# Designing a nanobody against RlfB

The target is the bacterial protein RlfB: MTLPPFLNLPDEAAYRAHFNANFVHAEVTTHHGIRVHFKEADFGHAFFESTQRNGVKDQFSADRSQRMDWILHTINDANADWYKGWIRRTKTYDSTRSVAVACGDFVVVLRFHARRDGQLAANFMTCYFADNSIGKIRQSPAWALEECRTALGV

The starting nanobody, numbered sequentially along its chain: QVQLVESGGGLVQAGASLRLSCAASGSLLISLGSYMGWYRQAPGKQRELVAAINIFYGDTNYADSVKGRFTISRDRAKNMVYLQMNSLKPEDTAVYYCNFKSKNGATRKESWGQGTQVTVSS

Every structure and binding effect described here is computed rather than measured.

## CDR3 and the target's Thr29 and Thr30

The first step puts isoleucine in place of the binder's Thr107, a CDR3 residue with no steady target contact. Predicted affinity after this mutation is essentially unchanged, so the starting design remains the template, the best design so far on which each step builds. Isoleucine finds no steady contact either, which probably explains why exchanging a polar side chain for a hydrophobic one matters so little.

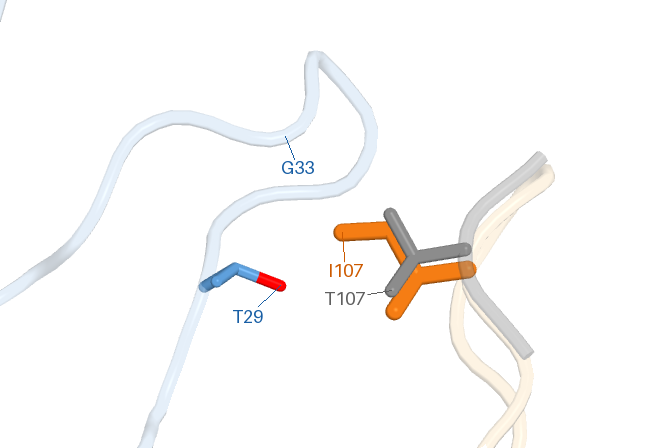
Isoleucine (orange) in place of the binder's Thr107 (gray), with the target's Thr29 and Gly33 in blue. Only one of the repeated predictions is pictured each time, with dashes for its possible hydrogen bonds; the discussion ignores those that don't recur across predictions.

Next comes threonine in place of the binder's Asn104, which hydrogen-bonds to the target's Thr29 side chain and to the backbone of Thr29 and Thr30. The binder is predicted to grip the target about as tightly as the template does, and the template stays. Thr104 only grazes those residues and the target's Asn76. The lost bonds apparently contribute little, perhaps because water satisfies these polar groups equally well.

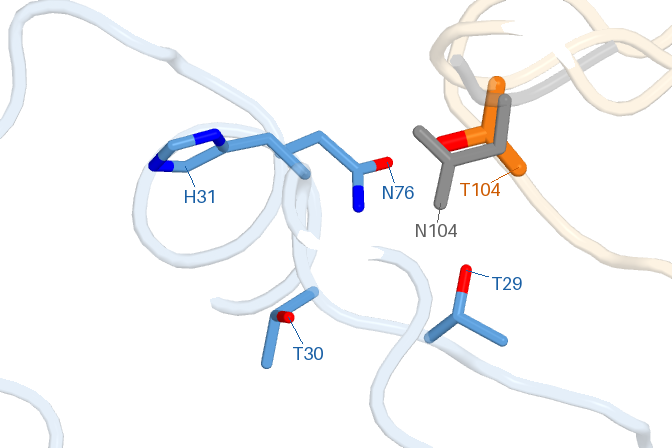
Threonine in place of Asn104, with the target's Thr29, Thr30, His31 and Asn76.

## CDR1 and CDR2 around the target's Leu72

In CDR1, valine goes in place of the binder's Ser31, which only brushes the target's Asn76. The predicted interaction is severely undermined, and the mutation is dropped. No reliable binding arrangement emerges, so there are no new contacts to read. Serine's slight contact cannot explain such a loss; it may instead support a loop shape that branched, hydrophobic valine disturbs.

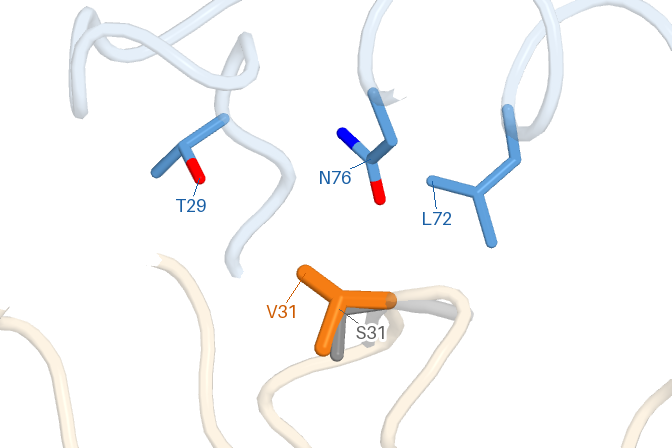
Valine in place of Ser31, with the target's Thr29, Leu72 and Asn76.

The next step combines leucine in place of the binder's Phe56 with threonine again in place of Asn104. Phe56, in CDR2, rests against the target's Asp69 and Leu72. Computed affinity is about the same, and neither mutation is kept. Leu56 retains both partners and adds the target's Pro4, while Thr104 again touches only lightly. The binder's Tyr57 gains a hydrogen bond to the target's His73 but stops packing against Thr2. Since Thr104 alone is neutral, position 56 seems able to manage without an aromatic ring.

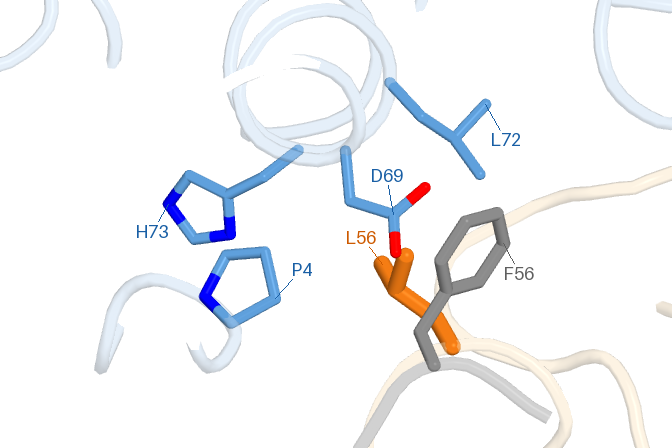
Leucine in place of Phe56, with the target's Pro4, Asp69, Leu72 and His73.

Now consider leucine in place of the binder's Ile30, which lies against the target's Ala26 and Leu72 and bonds backbone to backbone with Glu27. The modelled grip is looser than the template's, so isoleucine stays. Leu30 keeps the backbone bond and Ala26 but trades Leu72 for the target's Asn22. These side chains are isomers, so the likely cause is shape: isoleucine branches closer to the backbone, which may suit the loop with its present neighbours.

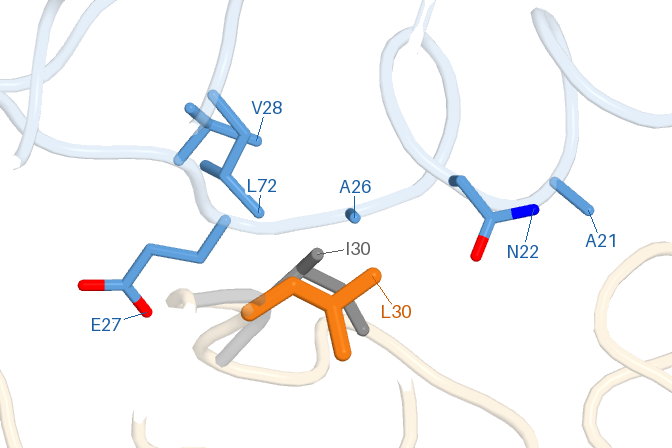
Leucine in place of Ile30, with the target's Ala21, Asn22, Ala26, Glu27, Val28 and Leu72.

## CDR1 along the target's His25 to Glu27

This step puts arginine in place of the binder's Gly26 and asparagine in place of Ser27. Gly26 scarcely reaches the target's His25, while Ser27 hydrogen-bonds to the backbone of the target's Glu27. The predicted interaction is strengthened, and this design becomes the template. Arg26 lies against His25 and hydrogen-bonds to it, and Asn27 pairs its backbone with that of His25. A long side chain offers surface that glycine lacks, and the backbone pairing may help anchor the loop, but the two contributions cannot be separated.

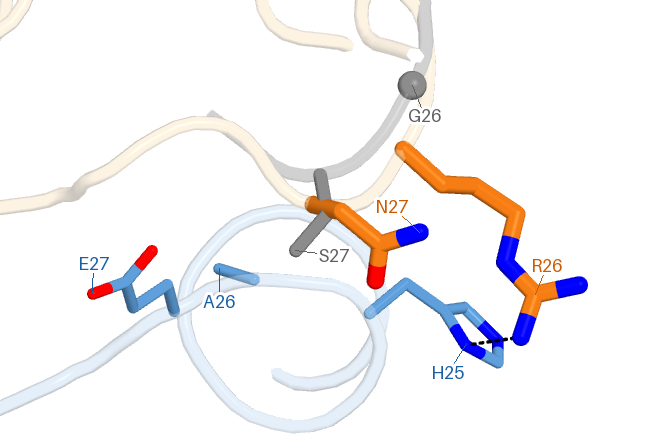
Arginine in place of Gly26 and asparagine in place of Ser27, with the target's His25, Ala26 and Glu27.

Next, glutamine goes in place of the binder's Arg26, the partner of His25, and valine in place of Ile30. In this template Ile30 sits against the target's Asn22 and Ala26, still bonded to the Glu27 backbone. Predicted affinity is sharply reduced, and both mutations are discarded. The variant has no dependable placement on the target. Both side chains are shorter and a positive charge is gone, so either mutation could be responsible.

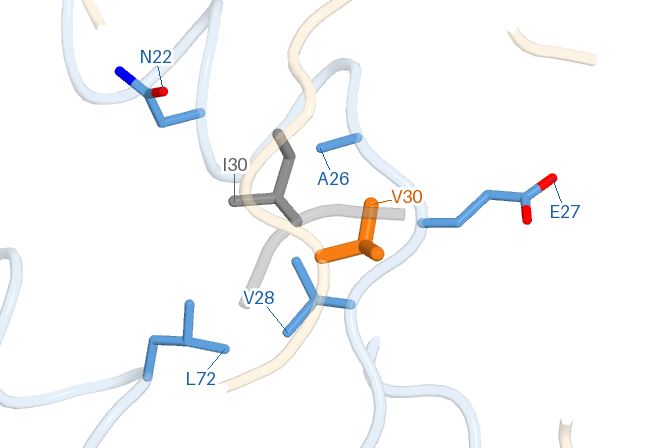
Valine in place of Ile30, with the target's Asn22, Ala26, Glu27, Val28 and Leu72.

Another pairing puts arginine in place of the binder's Leu28 and threonine in place of Ile30. Both original residues bond through their backbones to the target's Glu27, and Ile30 also supplies side-chain packing. The binder is expected to hold the target far more loosely, so the template stands. Again no convincing complex forms in the model. Replacing hydrophobic residues with charged and polar ones may unsettle this stretch, although neither mutation can be blamed individually.

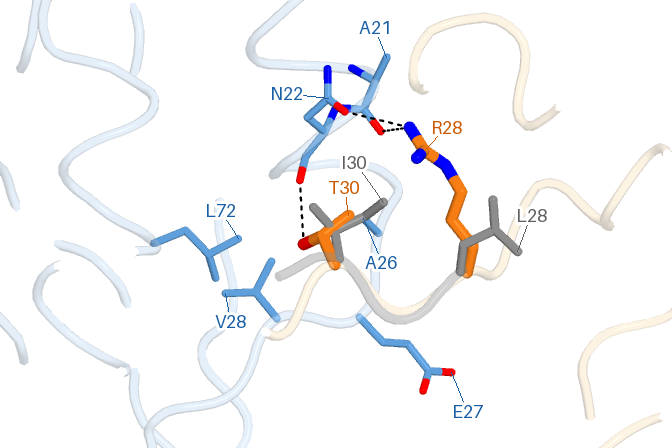
Arginine in place of Leu28 and threonine in place of Ile30, with the target's Ala21, Asn22, Ala26, Glu27, Val28 and Leu72.

Leucine in place of the binder's Ile30 now returns on its own, with Arg26 and Asn27 present and the isoleucine touching the target's Asn22, Ala26 and Glu27. The computed interaction is greatly weakened, and the mutation is not kept. Leu30 preserves all those contacts, but the binder's Leu32 loses the target's Pro4, and Phe56 loses Asn22. The altered branching may displace nearby side chains, though these small losses hardly explain the size of the effect.

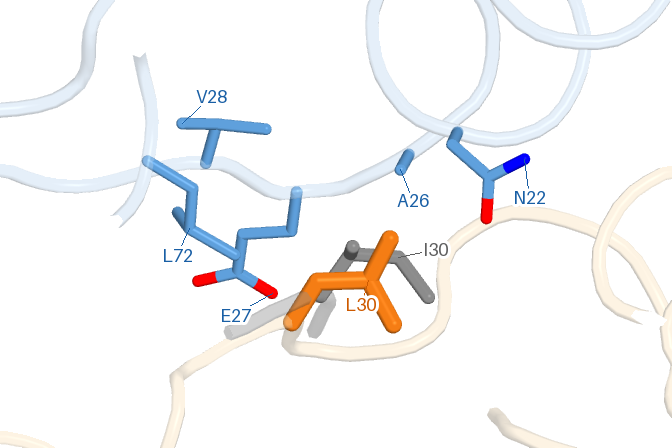
Leucine in place of Ile30, with the target's Asn22, Ala26, Glu27, Val28 and Leu72.

## Where CDR1 and CDR2 meet the target together

This step puts phenylalanine in place of the binder's Leu29, leucine in place of Ile30 and leucine in place of Phe56. On the target, Leu29 rests against Glu27, Ile30 against Asn22 and Ala26, and Phe56 against Asn22, Asp69 and Leu72. Predicted affinity improves, and all three mutations enter the template.

Phe29 spans the target's Glu27 and Thr29, Leu30 keeps isoleucine's contacts, and Leu56 exchanges Asn22 for Pro4. The binder's Leu32 leaves Pro4 and settles against the target's Asn76. The binder's framework Arg76 trades a backbone hydrogen bond to the target's His18 for packing there, and gains a hydrogen bond to Asn22. Arg26 loses its hydrogen bond to His25.

A broader ring at 29 and a smaller side chain at 56 may let the loops accommodate Leu30. No single mutation earns the credit, but a residue that is unfavorable alone can evidently belong to a favorable combination.

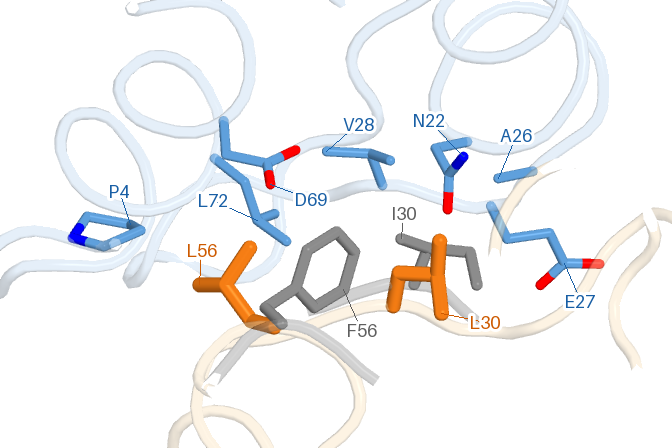
Leucine in place of both Ile30 and Phe56, with the target's Pro4, Asn22, Ala26, Glu27, Val28, Asp69 and Leu72.

Next come alanine in place of the binder's Asn27, glutamine in place of Leu30 and threonine in place of Ser31. Asn27 pairs with the target's His25 backbone, Leu30 contacts Asn22, Ala26 and Glu27, and Ser31 skims Leu72 and Asn76. The predicted grip is much looser, and the template is retained. No trustworthy arrangement is found. Glutamine brings a polar amide into a packing position, and threonine branches like the valine tried at 31; both are plausible causes, and alanine may contribute.

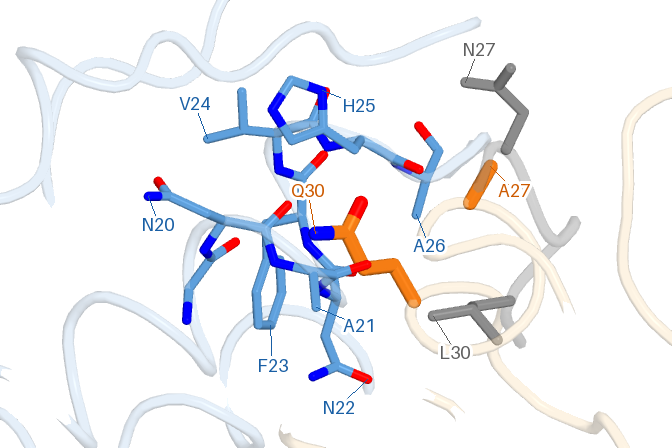
Glutamine in place of Leu30 and alanine in place of Asn27, laid onto the template's pose beside the target's Phe19 to Ala26.

## The binder's Leu32 and the target's His73 and Asn76

Here glutamate goes in place of the binder's Phe29, glycine in place of Ser31 and isoleucine in place of Leu32. Phe29 covers the target's Glu27 and Thr29, and Ser31 touches only lightly. Leu32 nestles against the target's Met1, Leu72, His73 and Asn76, with a hydrogen bond from its backbone to Asn76. The modelled interaction is badly undermined, and nothing is carried forward. Without a credible complex, the cause is uncertain: glutamate could repel the target's Glu27, glycine could slacken the loop, and isoleucine could fit less well.

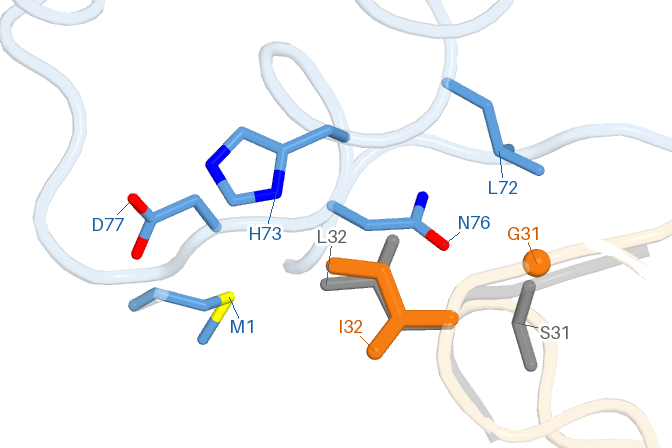
Isoleucine in place of Leu32 and glycine in place of Ser31, laid onto the template's pose with the target's Met1, Leu72, His73, Asn76 and Asp77.

Another step puts isoleucine in place of the binder's Leu28, glutamate in place of Ser31 and phenylalanine in place of Leu32. These positions supply, respectively, a backbone bond to the target's Glu27, a glancing contact and the packing around His73. Predicted affinity falls steeply, so the template stays. The model cannot seat this variant with confidence. Larger residues at 31 and 32 may crowd the target's helix. Yet smaller glycine also accompanies a large loss, which suggests that position 31 depends on more than size.

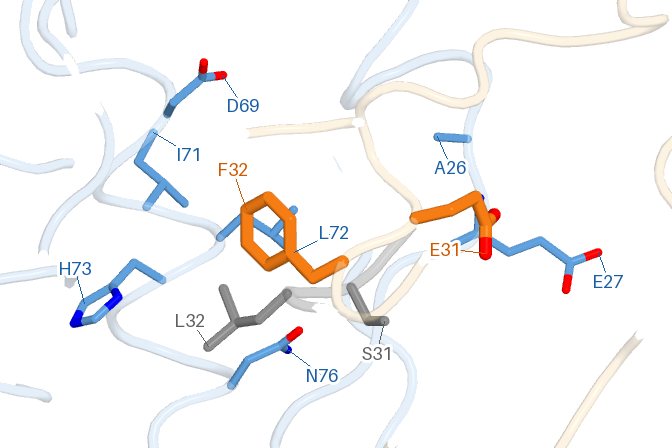
Phenylalanine in place of Leu32 and glutamate in place of Ser31, laid onto the template's pose with the target's Ala26, Glu27, Asp69, Leu72, His73 and Asn76.

Isoleucine in place of the binder's Leu32 is now paired with leucine in place of Tyr57. Leu32 has the contacts just described, while Tyr57 lies against the target's Thr2 and Pro4 and hydrogen-bonds to the Thr2 backbone. The binder is predicted to grip more loosely than the template, and neither mutation is kept. Ile32 retains His73 and Asn76 but loses Met1 and Leu72. Leu57, lacking tyrosine's reach and hydroxyl, keeps only Pro4. Reduced coverage of the target's N-terminus probably contributes, though the mutations' shares are unknown.

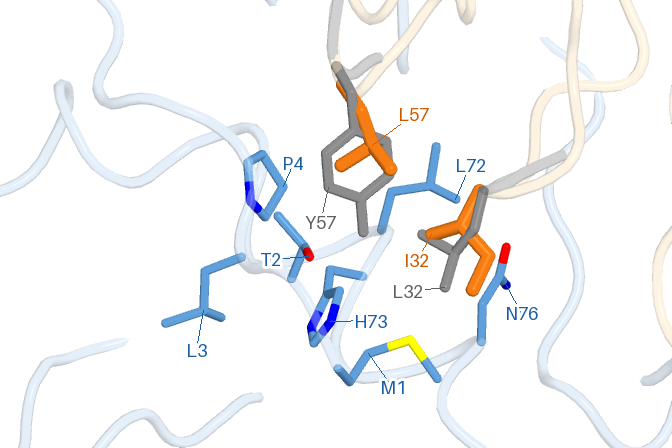
Isoleucine in place of Leu32 and leucine in place of Tyr57, with the target's Met1 to Pro4, Leu72, His73 and Asn76.

## CDR3 beside the target's Thr29 to His31

This step puts glutamine in place of the binder's Asn104, which hydrogen-bonds to the target's Thr29 and the backbone of Thr30. The predicted interaction is strengthened, and Gln104 joins the template. The longer side chain gives up those bonds and merely grazes the target's Thr29, Thr30, His31 and Asn76. The contacts do not explain the gain, although it agrees with the threonine result in suggesting that asparagine's bonds are dispensable.

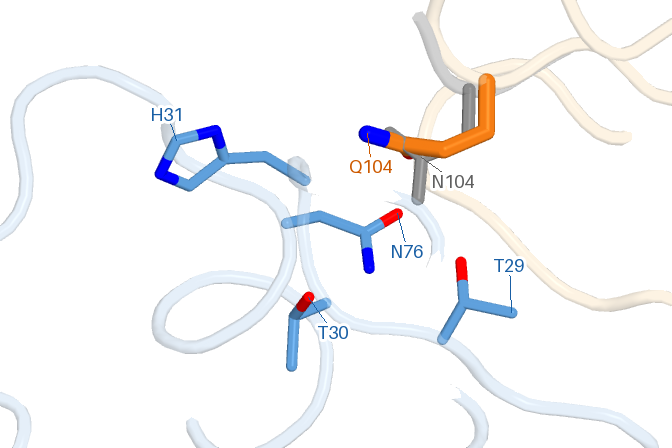
Glutamine in place of Asn104, with the target's Thr29, Thr30, His31 and Asn76.

## The whole interface

This last template is the best design overall. It carries Arg26, Asn27, Phe29, Leu30, Leu56 and Gln104, has a confidently modelled interface, and is predicted to bind far better than the starting nanobody.

Its sequence is: QVQLVESGGGLVQAGASLRLSCAASRNLFLSLGSYMGWYRQAPGKQRELVAAINILYGDTNYADSVKGRFTISRDRAKNMVYLQMNSLKPEDTAVYYCNFKSKQGATRKESWGQGTQVTVSS

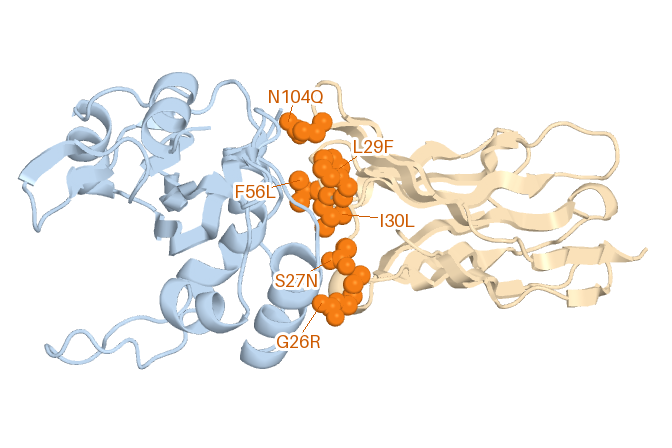
The whole complex, with the target in pale blue, the binder in pale orange and side chains that differ from the start as orange spheres.

The predictions favor a binder whose CDR1 follows the target's His25 to Glu27, with backbone hydrogen bonds from binder positions 27, 28 and 30. They favor Arg26 against His25 together with Asn27, and Phe29 over the target's Glu27 and Thr29. Position 30 suits a hydrophobic residue against Asn22 and Ala26: isoleucine, or leucine when accompanied by Phe29 and Leu56. Ser31 is best retained, as is Leu32 against the target's Met1, Leu72, His73 and Asn76.

Outside CDR1, the favored design sets the binder's Leu56 against the target's Pro4, Asp69 and Leu72, and Tyr57 against the N-terminus and His73. Framework Arg76 forms a salt bridge with the target's Asp69 and contacts His18 and Asn22, although it is never varied here. In CDR3, glutamine is preferred at 104, and 107 tolerates threonine or isoleucine.

The predictions argue against valine at 31 and against introducing Leu30 alone. Less conclusively, since the evidence comes from combined mutations, they disfavor other replacements of Ser31, smaller or polar residues at 30, charges at 28 or 29, and replacing Leu32 or Tyr57.